The binder covers a surface of the bacterial Mut7-C RNase domain-containing protein that runs from a tryptophan-bearing helix, across an exposed strand edge, to a nonpolar helical patch near the C terminus. The starting design is a 63-residue minibinder that meets this surface with three strands and two helices. All structures and binding outcomes described here are computational predictions, and none comes from an experiment.

Target sequence: MNVKLQNNFKSSSAEDLKFITDASLVRLAKWMRLLGYDTSVFSKEAGREMLRQADAEGRIVLTRRRDMVQRQFSGTLFLITDVIVSKQLKAVIDKFSLKINRQNMFWICLECNQKLHHVKKDEVRDLVPPYVFENCDKYNQCPRCGKIYWMGTHPRNALSFMEQHIPSHLP

Starting binder sequence: MSDEELVAFARELFGDEVQEAEILLENDERVIVLGLVEGGLYELELPKSDFDKFLEAFRRENQ

Modelled complex:
């Protein structure tokens, strides 16, 4: 059976899990946001206040602090033991069966955790490097910090590298 | 693979401006590599066999 992932599923609102990390997991939080998962970072010392915020906001707690596991908490807490971000991310994806859809990428600001807006290409001409503007047509912007996000799928270096090592396989 | 090696490999694929990288998916059939730059993301999906060849070539050149 050919199972092709259709990206017409929106953000999968029935699986729209929300997370909160402690300050030691800022890089994990950025990658989670990039994948489309609302992930706040608790900037103060992790502890009871972090758990109160998680409970109030319905967020799954991701923490490296073992002492947080022992606290009473009615929600879900997941202890992150790995120091390598790719392994941390894999562990979270596996634990919570997170879906990875290209359509969900770059809809949450990596810095602010705000939902992004689509903006027209003409509106960003002077806001992104010329080489980005020439090669990308879709842009999203954070309404809080103004940061512009874009996604490239055929990077120049990858094509050259592939031609060097497998010249007949490029589309 | 260390985070440092992954970033170096991703710079070969996407350019020197890559700051962070991730292997988003890796199974027997395919691999998805992400390269994060300032304000942007590069994504490359490869058959697993091609990824292995490229990674081996990269490691050989950077030994």
């Amino acid at each position: 059976m050919n199972v092709k992932l259709q990206n017409n599923f929106k953000s999968s609102s029935a699986e729209d899990l929300k997370f909160i990390t402690d300050a030691s997991l800022v890089r994990l939080a950025k990658w989670m946001r990039l994948l489309g998962y609302d992930t706040s970072v608790f900037s103060k010392e992790a502890g009871r206040e972090m758990l109160r915020q998680a409970d109030a906001e319905g967020r799954i707690v991701l923490t490296r602090r073992r002492d947080m596991v022992q606290r009473q908490f009615s929600g879900t807490l997941f202890l992150i033991t790995d120091v390598i971000v790719s392994k941390q991310l894999k562990a979270v994806i596996d634990k919570f069966s997170l879906k990875i859809n290209r359509q969900n990428m770059f809809w949450i600001c990596l810095e602010c955790n705000q939902k992004l807006h689509h903006v027209k290409k003409d509106e960003v001409r002077d806001l992104v490097p010329p080489y980005v503007f020439e090669n990308c047509d879709k842009y999203n912007q954070c309404p809080r910090c103004g940061k512009i996000y874009w996604m490239g799928t055929h990077p120049r270096n990858a094509l050259s590298f592939m031609e060097q090592h497998i010249p007949s396989h490029l589309p | 693979m260390s985070d440092e090696e992954l970033v170096a490999f991703a710079r070969e694929l996407f350019g020197d401006e890559v700051q962070e990288a991730e292997i988003l998916l890796e199974n027997d059939e395919r691999v998805i590599v992400l390269g994060l730059v300032e304000g942007g993301l590069y994504e490359l999906e490869l058959p697993k066999s091609d990824f292995d060849k490229f990674l081996e070539a990269f490691r050989r050149e950077n030994q």

Substitutions always refer to the binder. Each mutant is made from, and compared with, the best design so far.

## Mutant 1: E20D and F54L

The E20D/F54L mutant is predicted to behave as an improved binder. In the first strand, the shorter D20 keeps the salt bridge to target R27 and the hydrogen bond to target W31. In the second helix, L54 still lies against target F161, M162 and I166 but gives up H165. Elsewhere, binder D3 comes to rest on target R27, while binder F9 and E43 lose packing. Neither substitution can be credited alone, and both are carried forward.

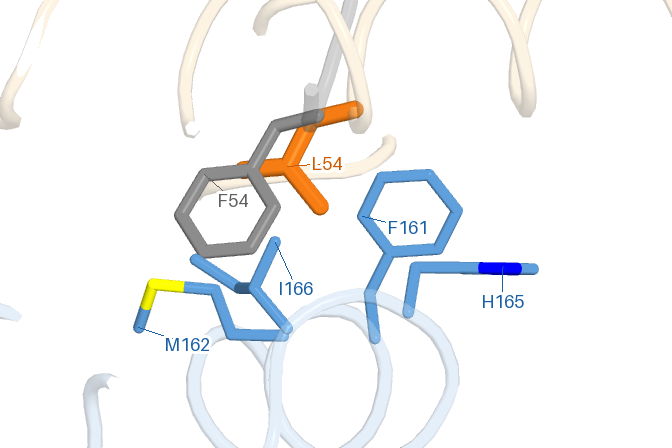
F54L beside target F161, M162, H165 and I166, with the old side chain gray, the new one orange and target residues blue. Here and below, any dashes link polar atoms that lie close in one sampled model; the description keeps to bonds found in a majority of the models.

## Mutant 2: E38Q and E61D

E38Q with E61D, compared with the best design so far, is predicted to reduce affinity. The neutral glutamine at loop position 38 loses the salt bridge to target K147, and the shorter D61 in the second helix loses a hydrogen bond to target H165. Either loss could be responsible, and the pair is dropped.

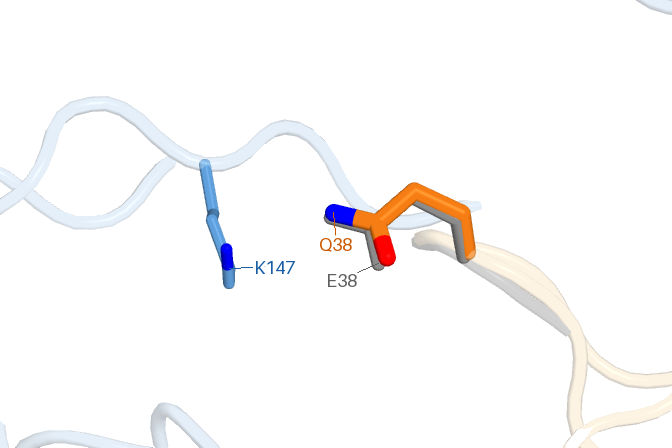
E38Q shown with target K147.

## Mutant 3: E17Y and D50W

With E17Y and D50W, the binder is expected to grip the target less well. Loop position 17 only grazes target Y131 with either side chain. In the second helix, W50 extends the original contact with target I166 to M162 and H169. This added packing does not explain the decline, and neither substitution is kept.

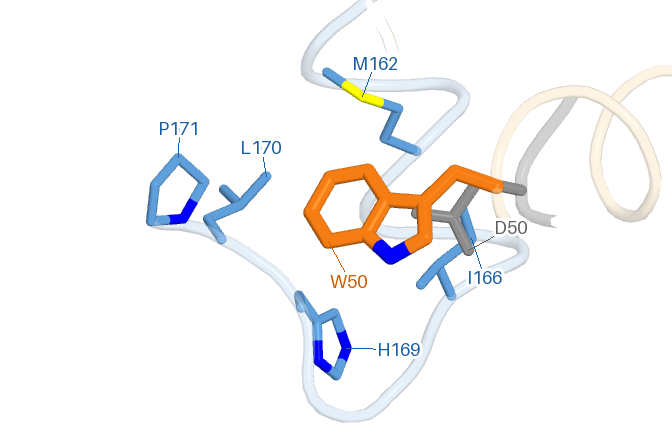
D50W shown with target M162, I166 and H169.

## Mutant 4: E38Y and L44F

For E38Y with L44F, predicted binding deteriorates relative to the best design so far. F44, in the third strand, keeps its contact with target M162 and adds P155 and A158, but Y38 forfeits the salt bridge to target K147. Both mutants lacking this bridge fare worse, suggesting that the charge matters, although neither isolates it. The pair is set aside.

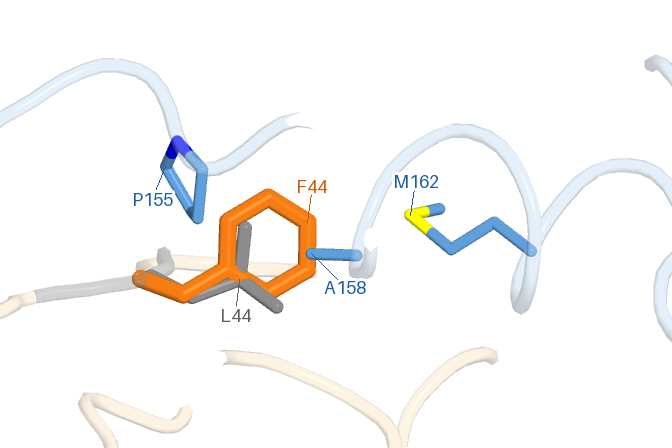
L44F shown with target P155, A158 and M162.

## Mutant 5: E22A

With E22A, the computed affinity for the target rises sharply. The first-strand glutamate lies against target W31 and S86 and hydrogen-bonds to the S86 backbone. Alanine retains only the W31 contact, while neighboring binder I23 gains a backbone hydrogen bond to target S86 and binder L54 regains target H165. A small side chain plausibly lets the strand settle without the cost of partly burying a charge. E22A is carried forward.

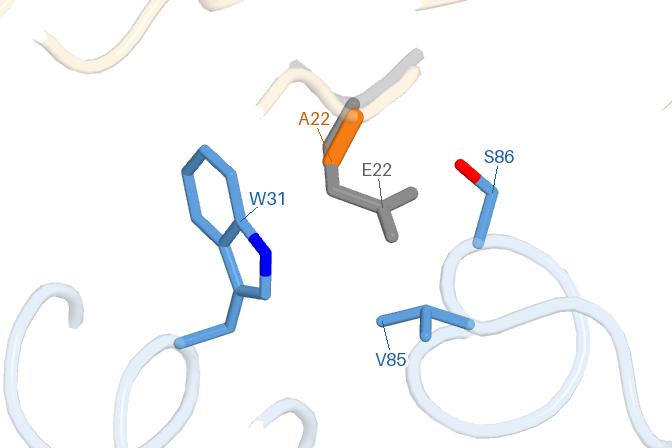
E22A shown with target W31, V85 and S86.

## Mutant 6: G39Q and G40W

The G39Q/G40W mutant is predicted to behave as a severely compromised binder. Beforehand, loop residue G39 hydrogen-bonds through its backbone to target W150, and G40 begins the third strand close to target F106 and W150. The mutant cannot be placed reliably on the target, so its contacts are unknown. Larger side chains may crowd the site or disfavor a turn that glycine adopts easily. Both glycines stay.

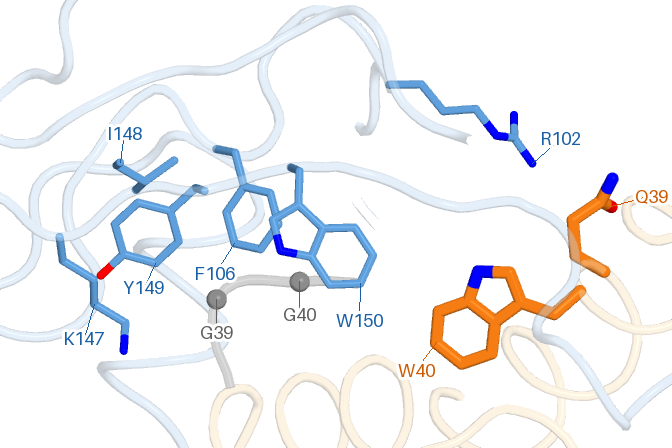
G39Q and G40W laid onto the earlier design's pose, with target R102, F106 and K147 through W150.

## Mutant 7: E12M and G40S

E12M with G40S is predicted to preserve the affinity of the best design so far. Position 12, in the first helix, rests on target F161 either way. S40 forms hydrogen bonds to target W150 and G152, but binder V37, G39 and L41 each lose an interaction with W150. A small polar residue thus appears to fit, with gains and losses that may cancel. The pair is not adopted.

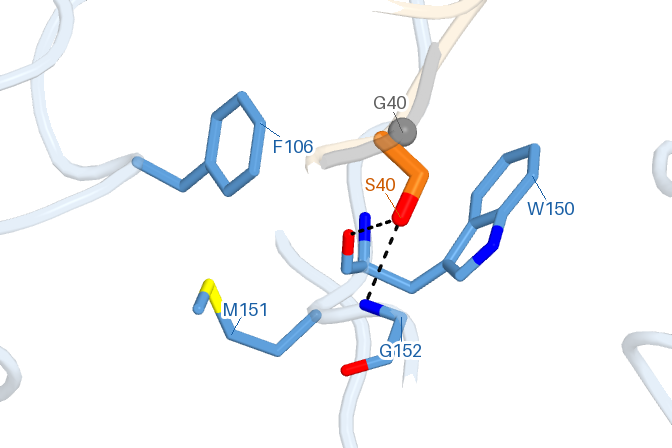
G40S shown with target F106, W150, M151 and G152.

## Mutant 8: F9R and Y42H

With F9R and Y42H, the modelled binder grips the target about as well as before. In the first helix, R9 loses an already marginal contact with target F161. In the third strand, Y42 covers target W150, G152, H154 and P155, whereas histidine merely brushes G152 and T153. New contacts from binder L13 and L44 to target A158 may compensate. Neither substitution is retained.

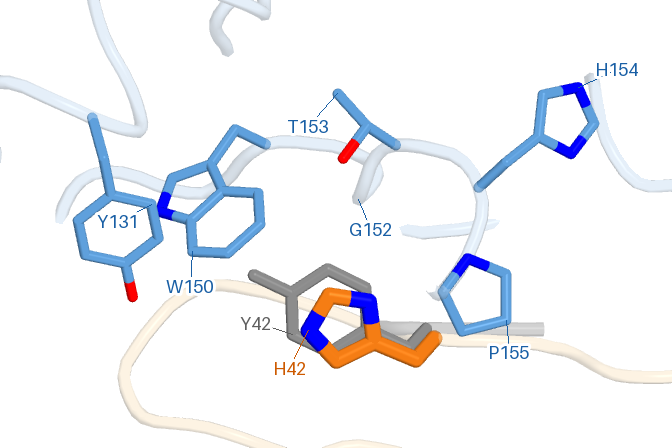
Y42H shown with target W150 and G152 through P155.

## Mutant 9: L41A and K53E

For L41A with K53E, predicted binding is essentially unchanged. In the third strand, A41 no longer reaches target W31 and L34, but it touches F106 and M151 and keeps the backbone hydrogen bonds to target W150 and G152. Position 53, in the second helix, contacts target I166 with either charge. Backbone pairing may therefore matter more at position 41 than the full length of leucine. The best design so far stands.

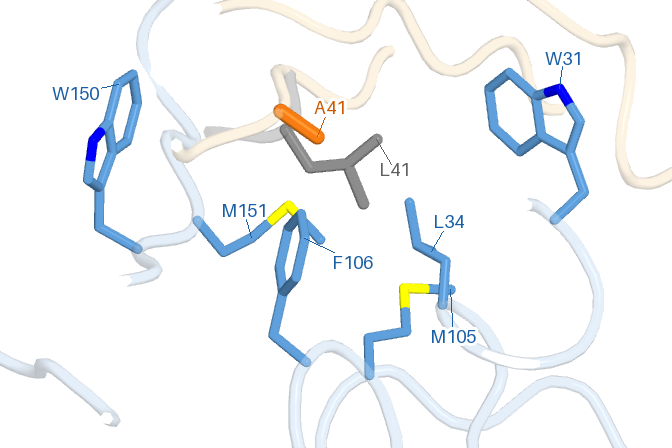
L41A shown with target W31, L34, F106, W150 and M151.

## Mutant 10: L13V and L41D

With L13V and L41D, the computed affinity falls steeply. In the first helix, V13 loses the packing against target F161. D41 places a carboxylate beside target F106, and its backbone pairs with target T153 instead of W150 and G152. Binder V37, G39 and Y42 also lose interactions with target W150. A charge in this nonpolar site probably disturbs the strand pairing, though L13V may contribute. Both are discarded.

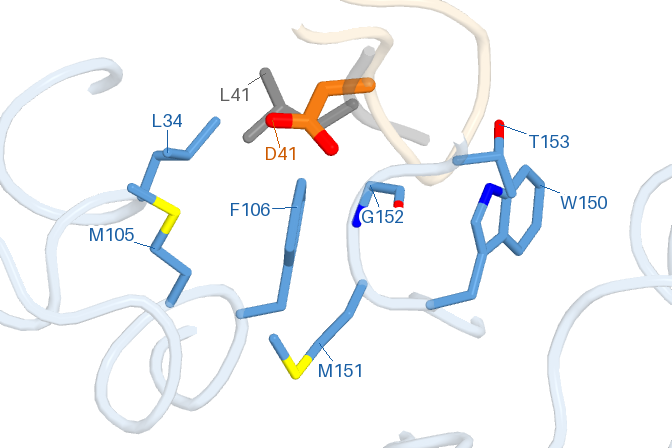
L41D shown with target L34, F106 and W150 through T153.

## Mutant 11: L41F and K53H

The L41F/K53H mutant is predicted to behave as a weaker binder. F41 contacts target L34, M105 and F106 but loses the backbone hydrogen bonds to target W150 and G152, and neighboring binder residues again lose W150 contacts. H53 only skims target H165 and I166. Since leucine and alanine both preserve the pairing, the ring may be too bulky, although K53H is not excluded as a cause. Neither is kept.

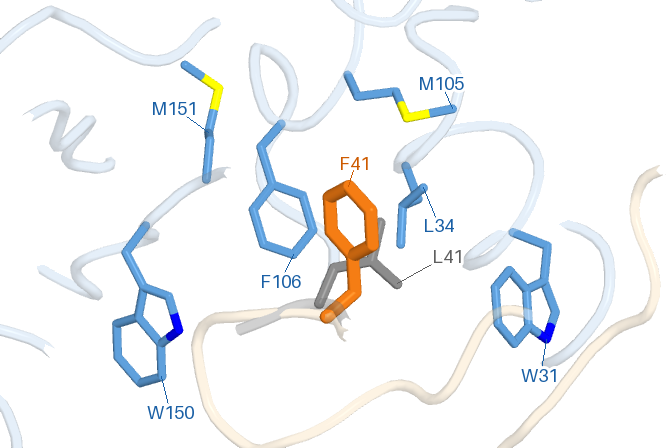
L41F shown with target L34, M105, F106 and W150.

## Mutant 12: A21D

A21D, compared with the best design so far, is predicted to reduce affinity. The first-strand alanine hardly contacts target W31, whereas aspartate hydrogen-bonds to it and forms a salt bridge with target R27. However, the binder shifts, with its D20 losing those same bonds and its D3 losing packing on R27. The new acid appears to displace existing interactions rather than add to them, and it is not adopted.

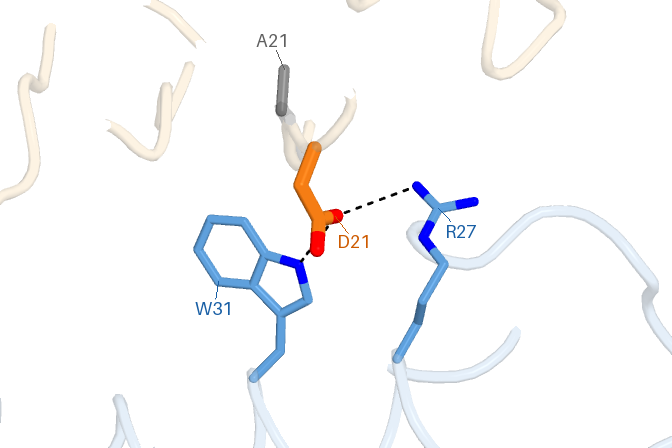
A21D shown with target R27 and W31, with the old binder laid onto the new pose.

## Mutant 13: D3W

With D3W, the binder is expected to grip the target far less well. In the first helix, D3 forms a salt bridge with target R27, accepts a hydrogen bond from the target V85 backbone and sits against I84 and V85. Tryptophan keeps only packing on R27. This single substitution suggests that the polar interactions of the small acid are worth much more here than aromatic surface. D3 stays.

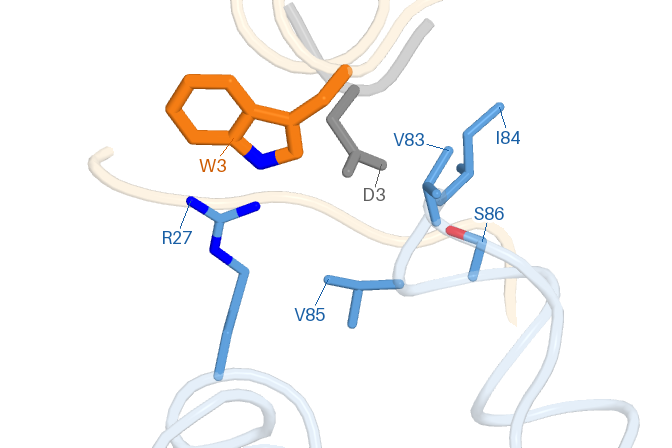
D3W shown with target R27 and V83 through S86.

## Mutant 14: D3T and I23F

For D3T with I23F, predicted binding deteriorates. The uncharged T3 makes only glancing contact with target R27. In the first strand, F23 keeps the backbone hydrogen bond to target S86 and adds packing there, while binder L24 trades target L35 for L89. Loss of the aspartate is the likelier cause, in line with D3W, but is not isolated here. The pair is dropped.

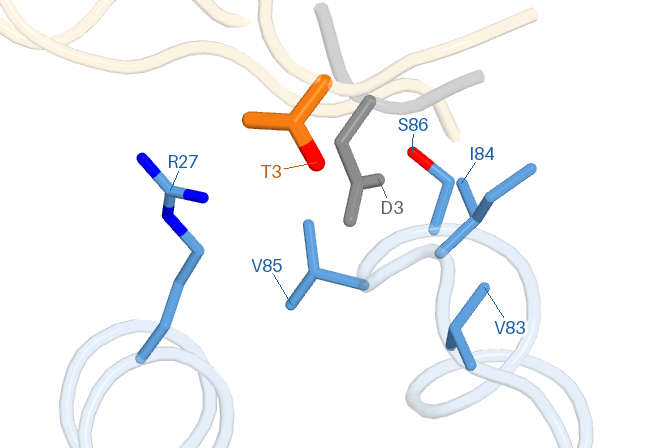
D3T shown with target R27, I84 and V85.

## Mutant 15: E12K and L34M

With E12K and L34M, the computed affinity rises. K12 lies on target F161 as the glutamate does, and binder M34, in the second strand, takes over the leucine's contact with target W31. No new partners appear, and binder E43, L54 and E61 each lose an interaction, so the contacts do not explain the gain. Flexible methionine might fit the indole ring better, or the charge reversal might help. Both are carried forward.

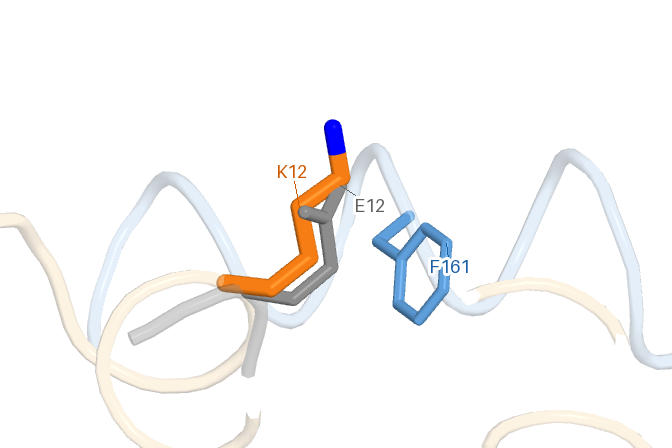
E12K shown with target F161.

## Mutant 16: L24I and D50V

The L24I/D50V mutant is predicted to behave as a compromised binder. In the first strand, I24 keeps target I100 but loses L35. V50 scarcely reaches target I166, against which the aspartate packs, and binder L44 loses target M162. The β-branched side chains may fit these sites less well, though their effects cannot be separated. Neither is retained.

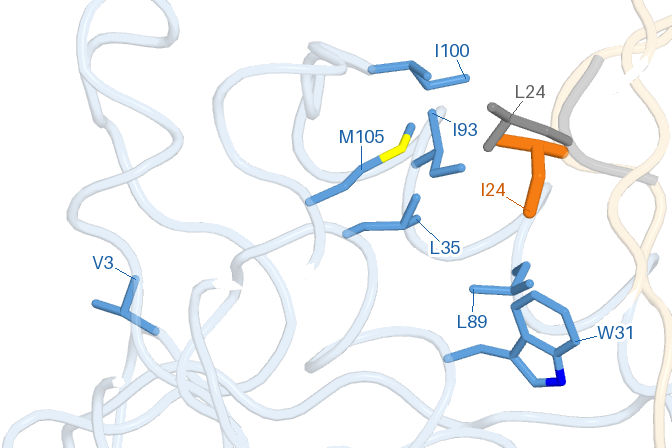
L24I shown with target W31, L35, L89 and I100.

## The best design and what the target favors

The best design overall is mutant 15, which carries E12K, E20D, E22A, L34M and F54L and is predicted to bind far better than the starting design, with a confidently modelled interface.

Final binder sequence: MSDEELVAFARKLFGDEVQDAAILLENDERVIVMGLVEGGLYELELPKSDFDKLLEAFRRENQ

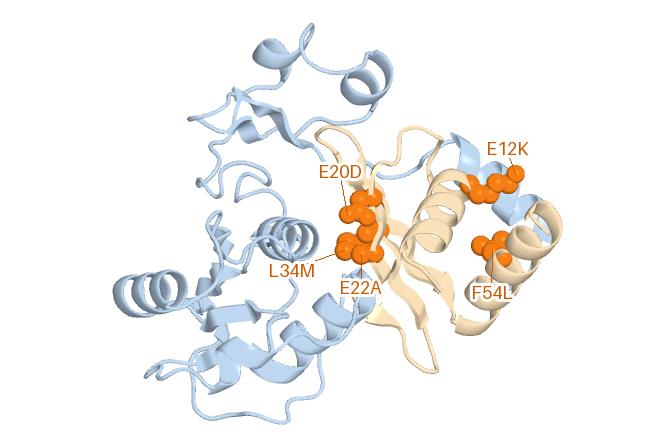
The whole final complex, with the target pale blue, the binder pale orange and side chains that differ from the start as orange spheres.

Around target R27 and W31, the predictions favor aspartates at binder positions 3 and 20 to pair with the arginine, and nonpolar residues against the tryptophan: a small alanine at 22, with M34 and L36 alongside. Single substitutions give the clearest support to D3 and A22, and argue against another acid at 21. Nearby, leucine at binder position 24 spans target L35 and I100.

Along the target strand edge, the predictions favor intact backbone pairing from binder G39 and L41 to target W150 and G152. This goes with glycine at 39, glycine or serine at 40, and leucine or alanine at 41, together with an acid at 38 for target K147. Mutants with bulky residues at 39 and 40, aspartate or phenylalanine at 41, or a neutral residue at 38 all fare worse, though each carries two substitutions.

On the patch formed by target F161, M162 and I166, the favored design packs binder leucines 13, 44 and 54 and retains D50, while positions 12 and 53 appear to accept either charge. Mutants adding aromatic bulk at 44 or 50 bring no predicted benefit. Overall, the predictions favor modestly sized side chains that preserve the salt bridges and backbone pairing over larger ones that simply touch more of the target.